An arginine, with its long, charged side chain on a loop beside helical residues, is the most distinctive feature of this site on a WLM domain-containing protein from Triticinae. The binder is a nanobody (VHH). All structures and binding outcomes here are predictions, with no affinity measurements behind them.

Target sequence: MEVGDLHKVWEIRALKRKPEEPAARALLNRVAKQVQPIMRRRKWRVKVLSEFSPKNPRLLGLNVNRGVEVKLRLRRDGRDLDFIPYEEVLDTMLHELAHNARGPHDAQFYKLWDELRKTELIL

Starting nanobody: QVQLVESGGGLVQAGGSLRLSCAVSGRTSRLYPMGWFRQAPGKEREFVAGITPLSGNTYVADSAKGRFTISRDNAKNSVYLQMDSLKPEDTALYYCAATLHPSYIGEERPGAYIYWGQGTQVTVSS

A model of the two together, with the target as the first chain:
């Protein structure tokens, strides 16, 4: 039987046109590995975990259709070699994963996200 | 629990400057995105500026852009609002706040913030 934990994030895509693409891919892989246990426990899946560089410089993450694709900004806007610290990228990932269970930003969403942060960010 | 305590408010003449401080304490406090809000009498709370926890990326509201600067010193567990070129319309109670909304720099909705300070009064005379 294929172990489900190997399928929780099915594909990783870094932006090929950006410099240091291997570093971006490694960052996404690190995120995917770290969130694997919580995703398995909660039965969440992400088809594609991808880097994006949206025109809106304020946007850091997006969850498309509850896990069809999770998009993360990995670099500061306009500074392609300046990677966002791992812990911020991970926190954005945890926020987007909470959307697999909760769409609106209500008290239950924040409680879920805070539980995820305590588990994953302060090791 | 995260606790926030503002200081540095006061009376200042138009054109002057003030630096507000927000002492942040509590478990994981350094990992919360932070913002400054203000509330003039009879008005709703209004976003002033926001800052990310580690990278220090900032966003400042249009009404304060070019005049106010938000900064963060994680070694001192503090967030600051440097206010320059103050105007009488900047008179308000200023709050710092912590949010759990990391997907967007400078979350402007007060309802997205879960920890709030008590506020520090800024009064700008003409």

Numbering runs sequentially along each chain and follows no antibody scheme. Each mutant is made from, and compared with, the template, meaning the best design so far. The first template is the starting nanobody, which has no reliable pose on the target.

## Mutant 1: Ser103Thr

Ser103Thr, in CDR3, is predicted to impair binding. Threonine keeps the hydroxyl and adds a methyl group close to the backbone. Neither design docks convincingly, so there are no contacts to explain the difference. Ser103 stays.

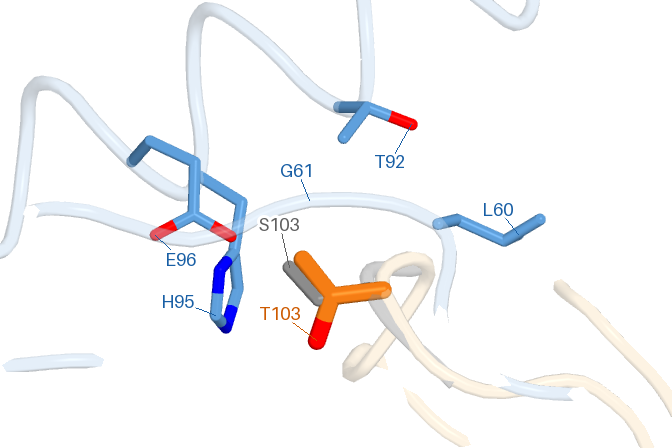
Ser103Thr near target Leu60, Gly61, Thr92, His95 and Glu96, with the old side chain in gray, the new one in orange and the target's residues in blue. Only one of the repeated predictions is pictured each time, with dashes for its possible hydrogen bonds; the text follows the consensus of the predictions, so the two can differ.

## Mutant 2: His101Arg

For His101Arg, also in CDR3, the predicted effect is positive. The nanobody now takes up a defined pose, in which Arg101 lightly touches target His95 and Trp113. Arginine reaches farther than histidine and can lie against aromatic rings, which may help, although such light contact hardly accounts for the whole change. This mutant becomes the template.

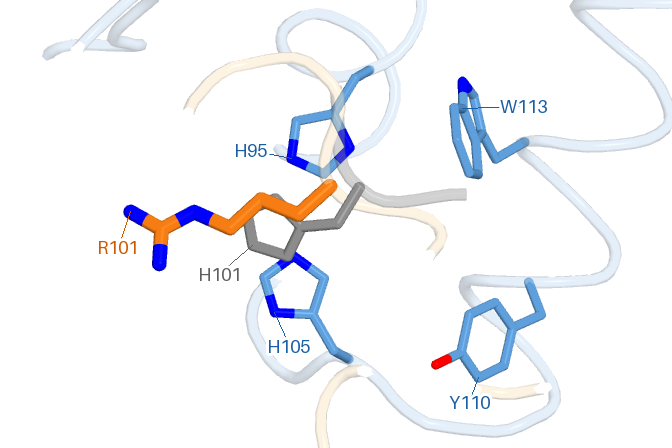
His101Arg with target His95, His105, Tyr110 and Trp113.

## Mutant 3: Arg27Ser + Tyr104Ala

Arg27Ser + Tyr104Ala is predicted to impair binding severely. In the template, Arg27 of CDR1 grazes target Lys118, and Tyr104 of CDR3 packs against target Arg58 and Leu59. The mutant has no reliable pose. Alanine cannot replace the broad surface of a tyrosine ring, a plausible cost, but the two edits are not separated here. Both are dropped.

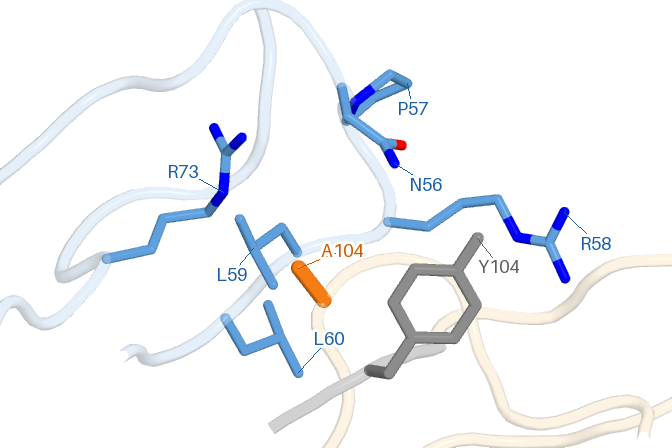
Tyr104Ala, laid onto the template's pose, with target Asn56, Pro57, Arg58, Leu59, Leu60 and Arg73.

## Mutant 4: Ile105Leu

The predicted effect of Ile105Leu, in CDR3, is strongly negative. Ile105 rests against target Arg58 and Leu60, and its backbone hydrogen-bonds to Arg58, including a main-chain pairing. With leucine, the nanobody no longer docks with confidence. The contacts do not explain so large a response to moving one branch point, and this template may simply be easy to unsettle. It is kept unchanged.

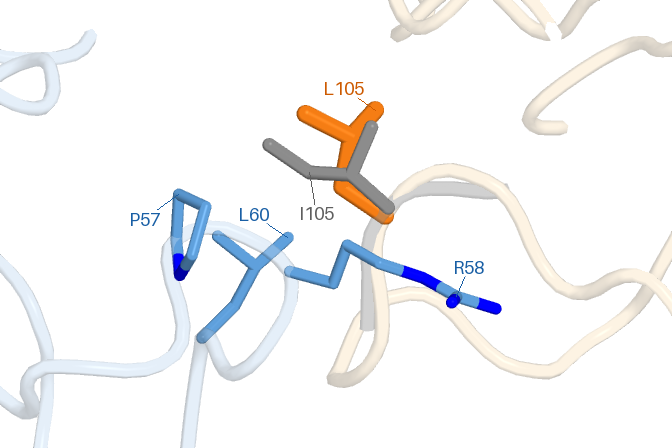
Ile105Leu beside target Pro57, Arg58 and Leu60.

## Mutant 5: Arg27Ser + Thr52Asn

With Arg27Ser + Thr52Asn, the predicted effect is strongly negative. Both original residues make only glancing contact, Arg27 with target Lys118 and Thr52, in CDR2, with target Glu88, yet the pose is lost. Arg27Ser has now appeared in two heavily impaired mutants, but never alone, so its share is uncertain. Neither edit is kept.

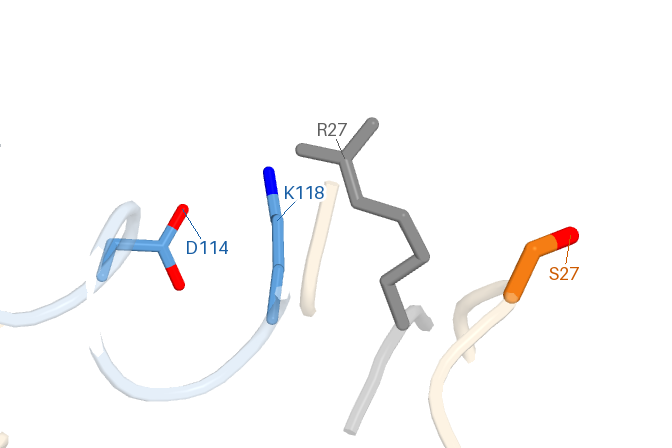
Arg27Ser, laid onto the template's pose, with target Asp114 and Lys118.

## Mutant 6: Tyr104Trp + Ala112Val

Tyr104Trp + Ala112Val, both in CDR3, is predicted to impair binding sharply. The template has Tyr104 against target Arg58 and Leu59, and Ala112 just reaching target Tyr110. The mutant has no dependable pose. Both edits add bulk, so crowding at either position is possible. The template stands.

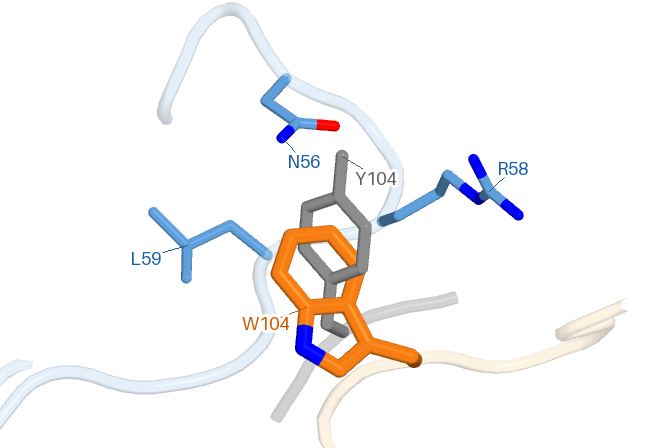
Tyr104Trp with target Asn56, Arg58 and Leu59.

## Mutant 7: Leu100Ser

Leu100Ser, in CDR3, is predicted to improve binding. Serine packs against target Tyr110 and Trp113, as leucine does in the template. Two hydrogen bonds appear elsewhere, from binder Tyr32 to target Asp114 and from binder Tyr59 to target Arg58. A hydrophobic residue might seem the natural partner for two aromatic rings, but the smaller side chain may let the surrounding loops settle more closely. Ser100 joins Arg101 in the template.

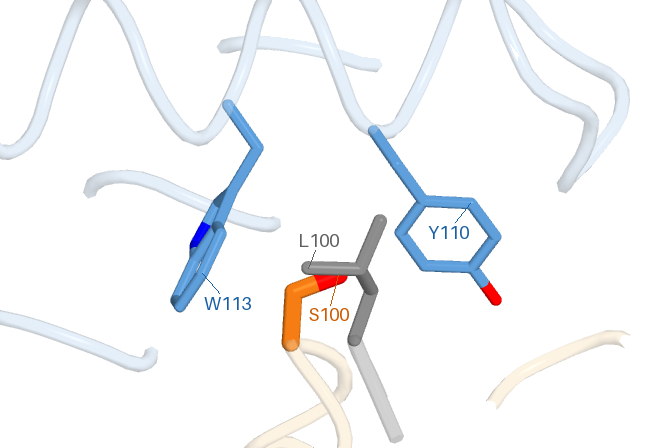
Leu100Ser against target Tyr110 and Trp113.

## Mutant 8: Ile105Leu

On the template carrying Ser100, the predicted effect of Ile105Leu is neutral. Leucine keeps the backbone hydrogen bonds and packing with target Arg58, and gives up the contact with target Leu60. The edit that cost mutant 4 its pose is tolerated here, suggesting that Ser100 makes the interface more forgiving. With no gain, the template keeps Ile105.

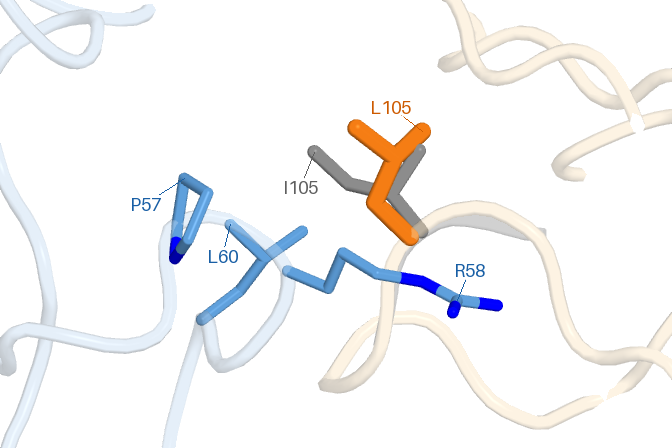
Ile105Leu on the Ser100 template, with target Pro57, Arg58 and Leu60.

## Mutant 9: Tyr104Ile

Tyr104Ile is predicted to impair binding heavily. The packing of Tyr104 on target Arg58 and Leu59 gives way to no reliable pose at all. This single edit shows that position 104 is sensitive in its own right. Isoleucine is hydrophobic but lacks a flat ring to lay along an arginine. Since the alanine and tryptophan mutants also fare badly, albeit with second edits, the position probably suits tyrosine's particular size and shape. Tyr104 stays.

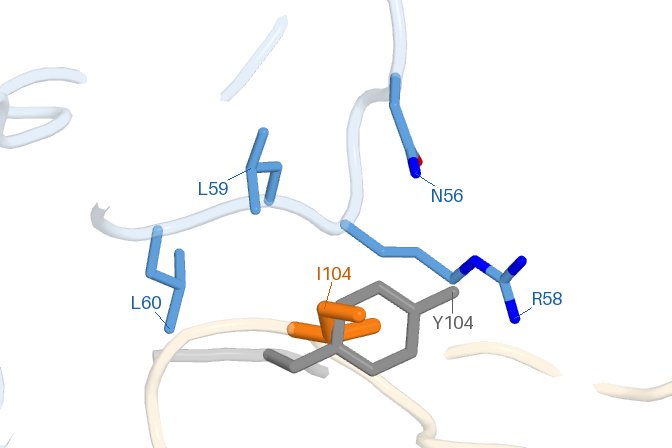
Tyr104Ile with target Asn56, Arg58, Leu59 and Leu60.

## Mutant 10: Leu54Asp + Asn57Ile

For the CDR2 pair Leu54Asp + Asn57Ile, the predicted effect is strongly negative. Leu54 packs against target Pro85 and Glu88, with a backbone hydrogen bond to Glu88, while Asn57 hydrogen-bonds to target Arg76. The mutant loses its pose. Aspartate brings a negative charge next to a glutamate, and isoleucine has no polar side chain to offer an arginine. Either could be responsible, and both are discarded.

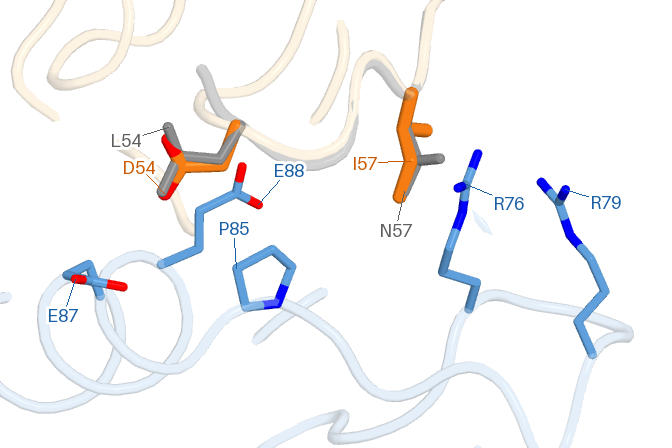
Leu54Asp + Asn57Ile, laid onto the template's pose, with target Arg76, Arg79, Pro85, Glu87 and Glu88.

## Mutant 11: Ile114Val

Ile114Val, in CDR3, is predicted to leave binding about the same. Valine packs against target Tyr110 just as isoleucine does, so the extra carbon appears dispensable. Binder Arg101 also gains contact with target His105, without evident benefit. The template retains Ile114.

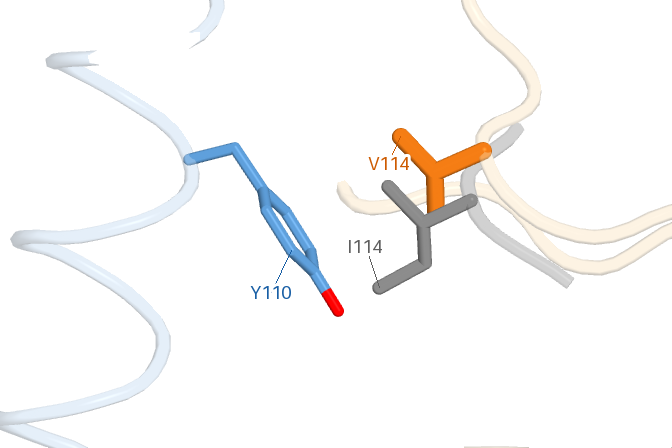
Ile114Val against target Tyr110.

## Mutant 12: Thr28Gly + Ile105Leu

The predicted effect of Thr28Gly + Ile105Leu is positive. In CDR1, Thr28 packs against target Leu123, whereas glycine only brushes Leu123 and Arg117. Leu105 again keeps the contacts with target Arg58 and loses Leu60. Elsewhere, binder Arg30 forms a salt bridge with target Glu87, Ser55 packs against target Arg76, and the Ser100 backbone hydrogen-bonds to target His95. Binder Leu54 stops packing against target Glu88.

Ile105Leu alone is neutral on this same template, which points to Thr28Gly, by itself or in combination. Glycine's flexibility may let CDR1 shift and bring Arg30 to its partner. Both edits enter the template.

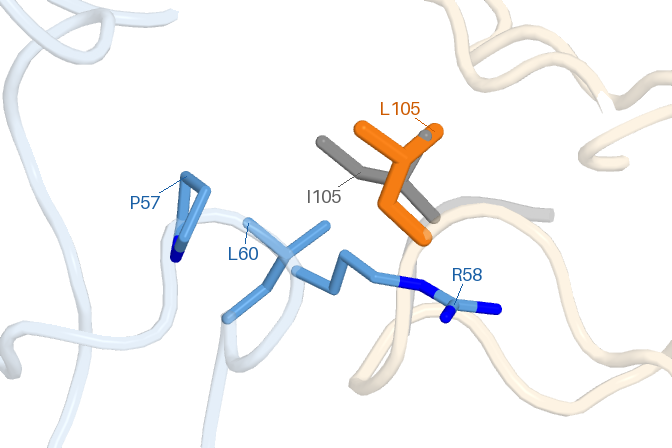
Ile105Leu in the double mutant, with target Pro57, Arg58 and Leu60.

## Mutant 13: Tyr59Asn

Tyr59Asn, in CDR2, is predicted to impair binding greatly. Tyr59 both packs against target Arg58 and hydrogen-bonds to it, and the mutant has no trustworthy pose. Asparagine can form hydrogen bonds too, but it is probably too short to reach and has no ring to support the arginine. Tyr59 is retained.

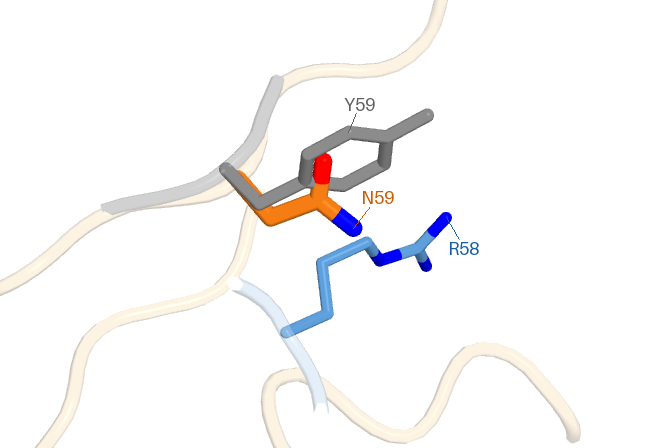
Tyr59Asn, laid onto the template's pose, with target Arg58.

## Mutant 14: Tyr32Phe

Tyr32Phe, in CDR1, is predicted to improve binding. Tyr32 packs against target Trp113 and Arg117 and hydrogen-bonds to target Asp114 and Arg117. Phenylalanine keeps the packing and loses those hydrogen bonds. The ring therefore seems to be the useful part, and the hydroxyl's bonds may not repay the cost of removing it from water. Phe32 is carried into the template.

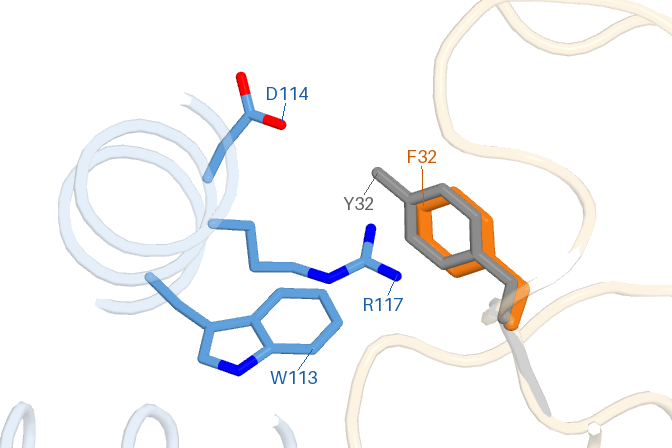
Tyr32Phe with target Trp113, Asp114 and Arg117.

## Mutant 15: Pro102Leu

With Pro102Leu, in CDR3, the predicted effect is strongly negative. Leucine keeps proline's packing against target Asp91, Thr92 and His95, and adds contact with Trp113 and a backbone hydrogen bond to His95. Binder Phe32 and Tyr115 also gain contacts with target Tyr110, while Arg101 loses its packing on His95. These mostly added contacts do not explain the outcome. One possibility is that proline's rigid ring holds CDR3 in a shape that fits the site. Pro102 stays.

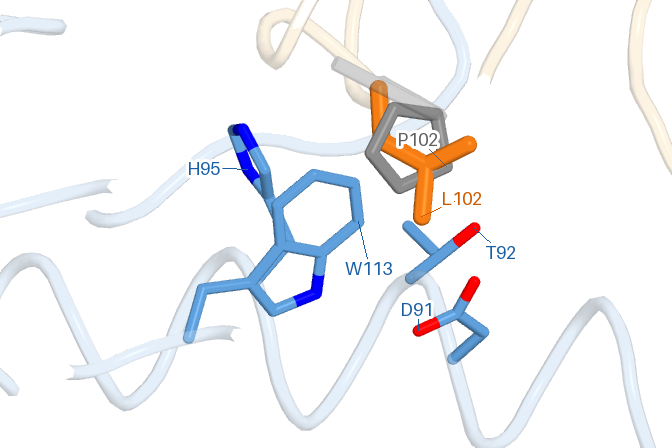
Pro102Leu with target Asp91, Thr92, His95 and Trp113.

## Mutant 16: Leu54Tyr

Leu54Tyr is predicted to impair binding severely. In the template, Leu54 packs against target Pro85 and its backbone hydrogen-bonds to target Glu88. With tyrosine, no reliable pose remains. The larger ring may not fit without displacing that backbone. Together with the aspartate in mutant 10, this suggests a preference for a medium-sized nonpolar side chain. The edit is dropped.

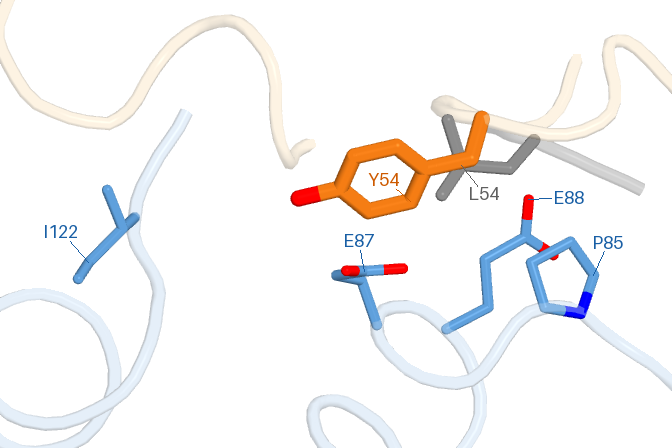
Leu54Tyr with target Pro85, Glu87, Glu88 and Ile122.

## The resulting design

The best design overall is mutant 14, which carries Thr28Gly + Tyr32Phe + Leu100Ser + His101Arg + Ile105Leu. It is predicted to bind far better than the starting nanobody, and its interface is modelled with confidence.

Final sequence: QVQLVESGGGLVQAGGSLRLSCAVSGRGSRLFPMGWFRQAPGKEREFVAGITPLSGNTYVADSAKGRFTISRDNAKNSVYLQMDSLKPEDTALYYCAATSRPSYLGEERPGAYIYWGQGTQVTVSS

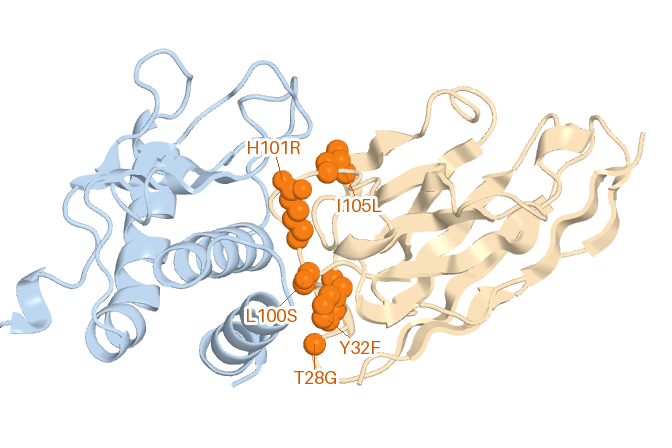
The whole final complex, with the target in pale blue, the binder in pale orange and the side chains that differ from the start as orange spheres.

## What the target wants

The predictions favor a binder that surrounds target Arg58. Binder Tyr59 and Tyr104 pack against it, Glu108 forms a salt bridge with it, and the backbone at 105 and 106 hydrogen-bonds to it. Both tyrosines are best kept, while 105 accepts isoleucine or leucine once Ser100 is present. Next to them, binder Ser103 pairs with the backbone of target Leu60 and Gly61 and hydrogen-bonds to His95.

Around target His95, Tyr110 and Trp113, the preferred CDR3 has a small serine at 100, arginine at 101 and proline at 102, with isoleucine or valine at 114. Target Trp113 and Arg117 suit a plain aromatic ring at binder position 32. At the acidic patch, binder Arg30 pairs with target Glu87, and Leu54 and Ser55 hydrogen-bond to Glu88, with the leucine resting on Pro85. Glycine at binder position 28 may help CDR1 settle.

The predictions argue against replacing the tyrosines at binder positions 59 and 104, exchanging Pro102 for leucine, or putting a bulky ring at 54. Less certainly, they also disfavor an acid at 54 and the loss of Arg27. Extra contacts alone are a poor guide here, since the modelled binding improves when Tyr32 gives up its hydrogen bonds and falls sharply when leucine at 102 adds one.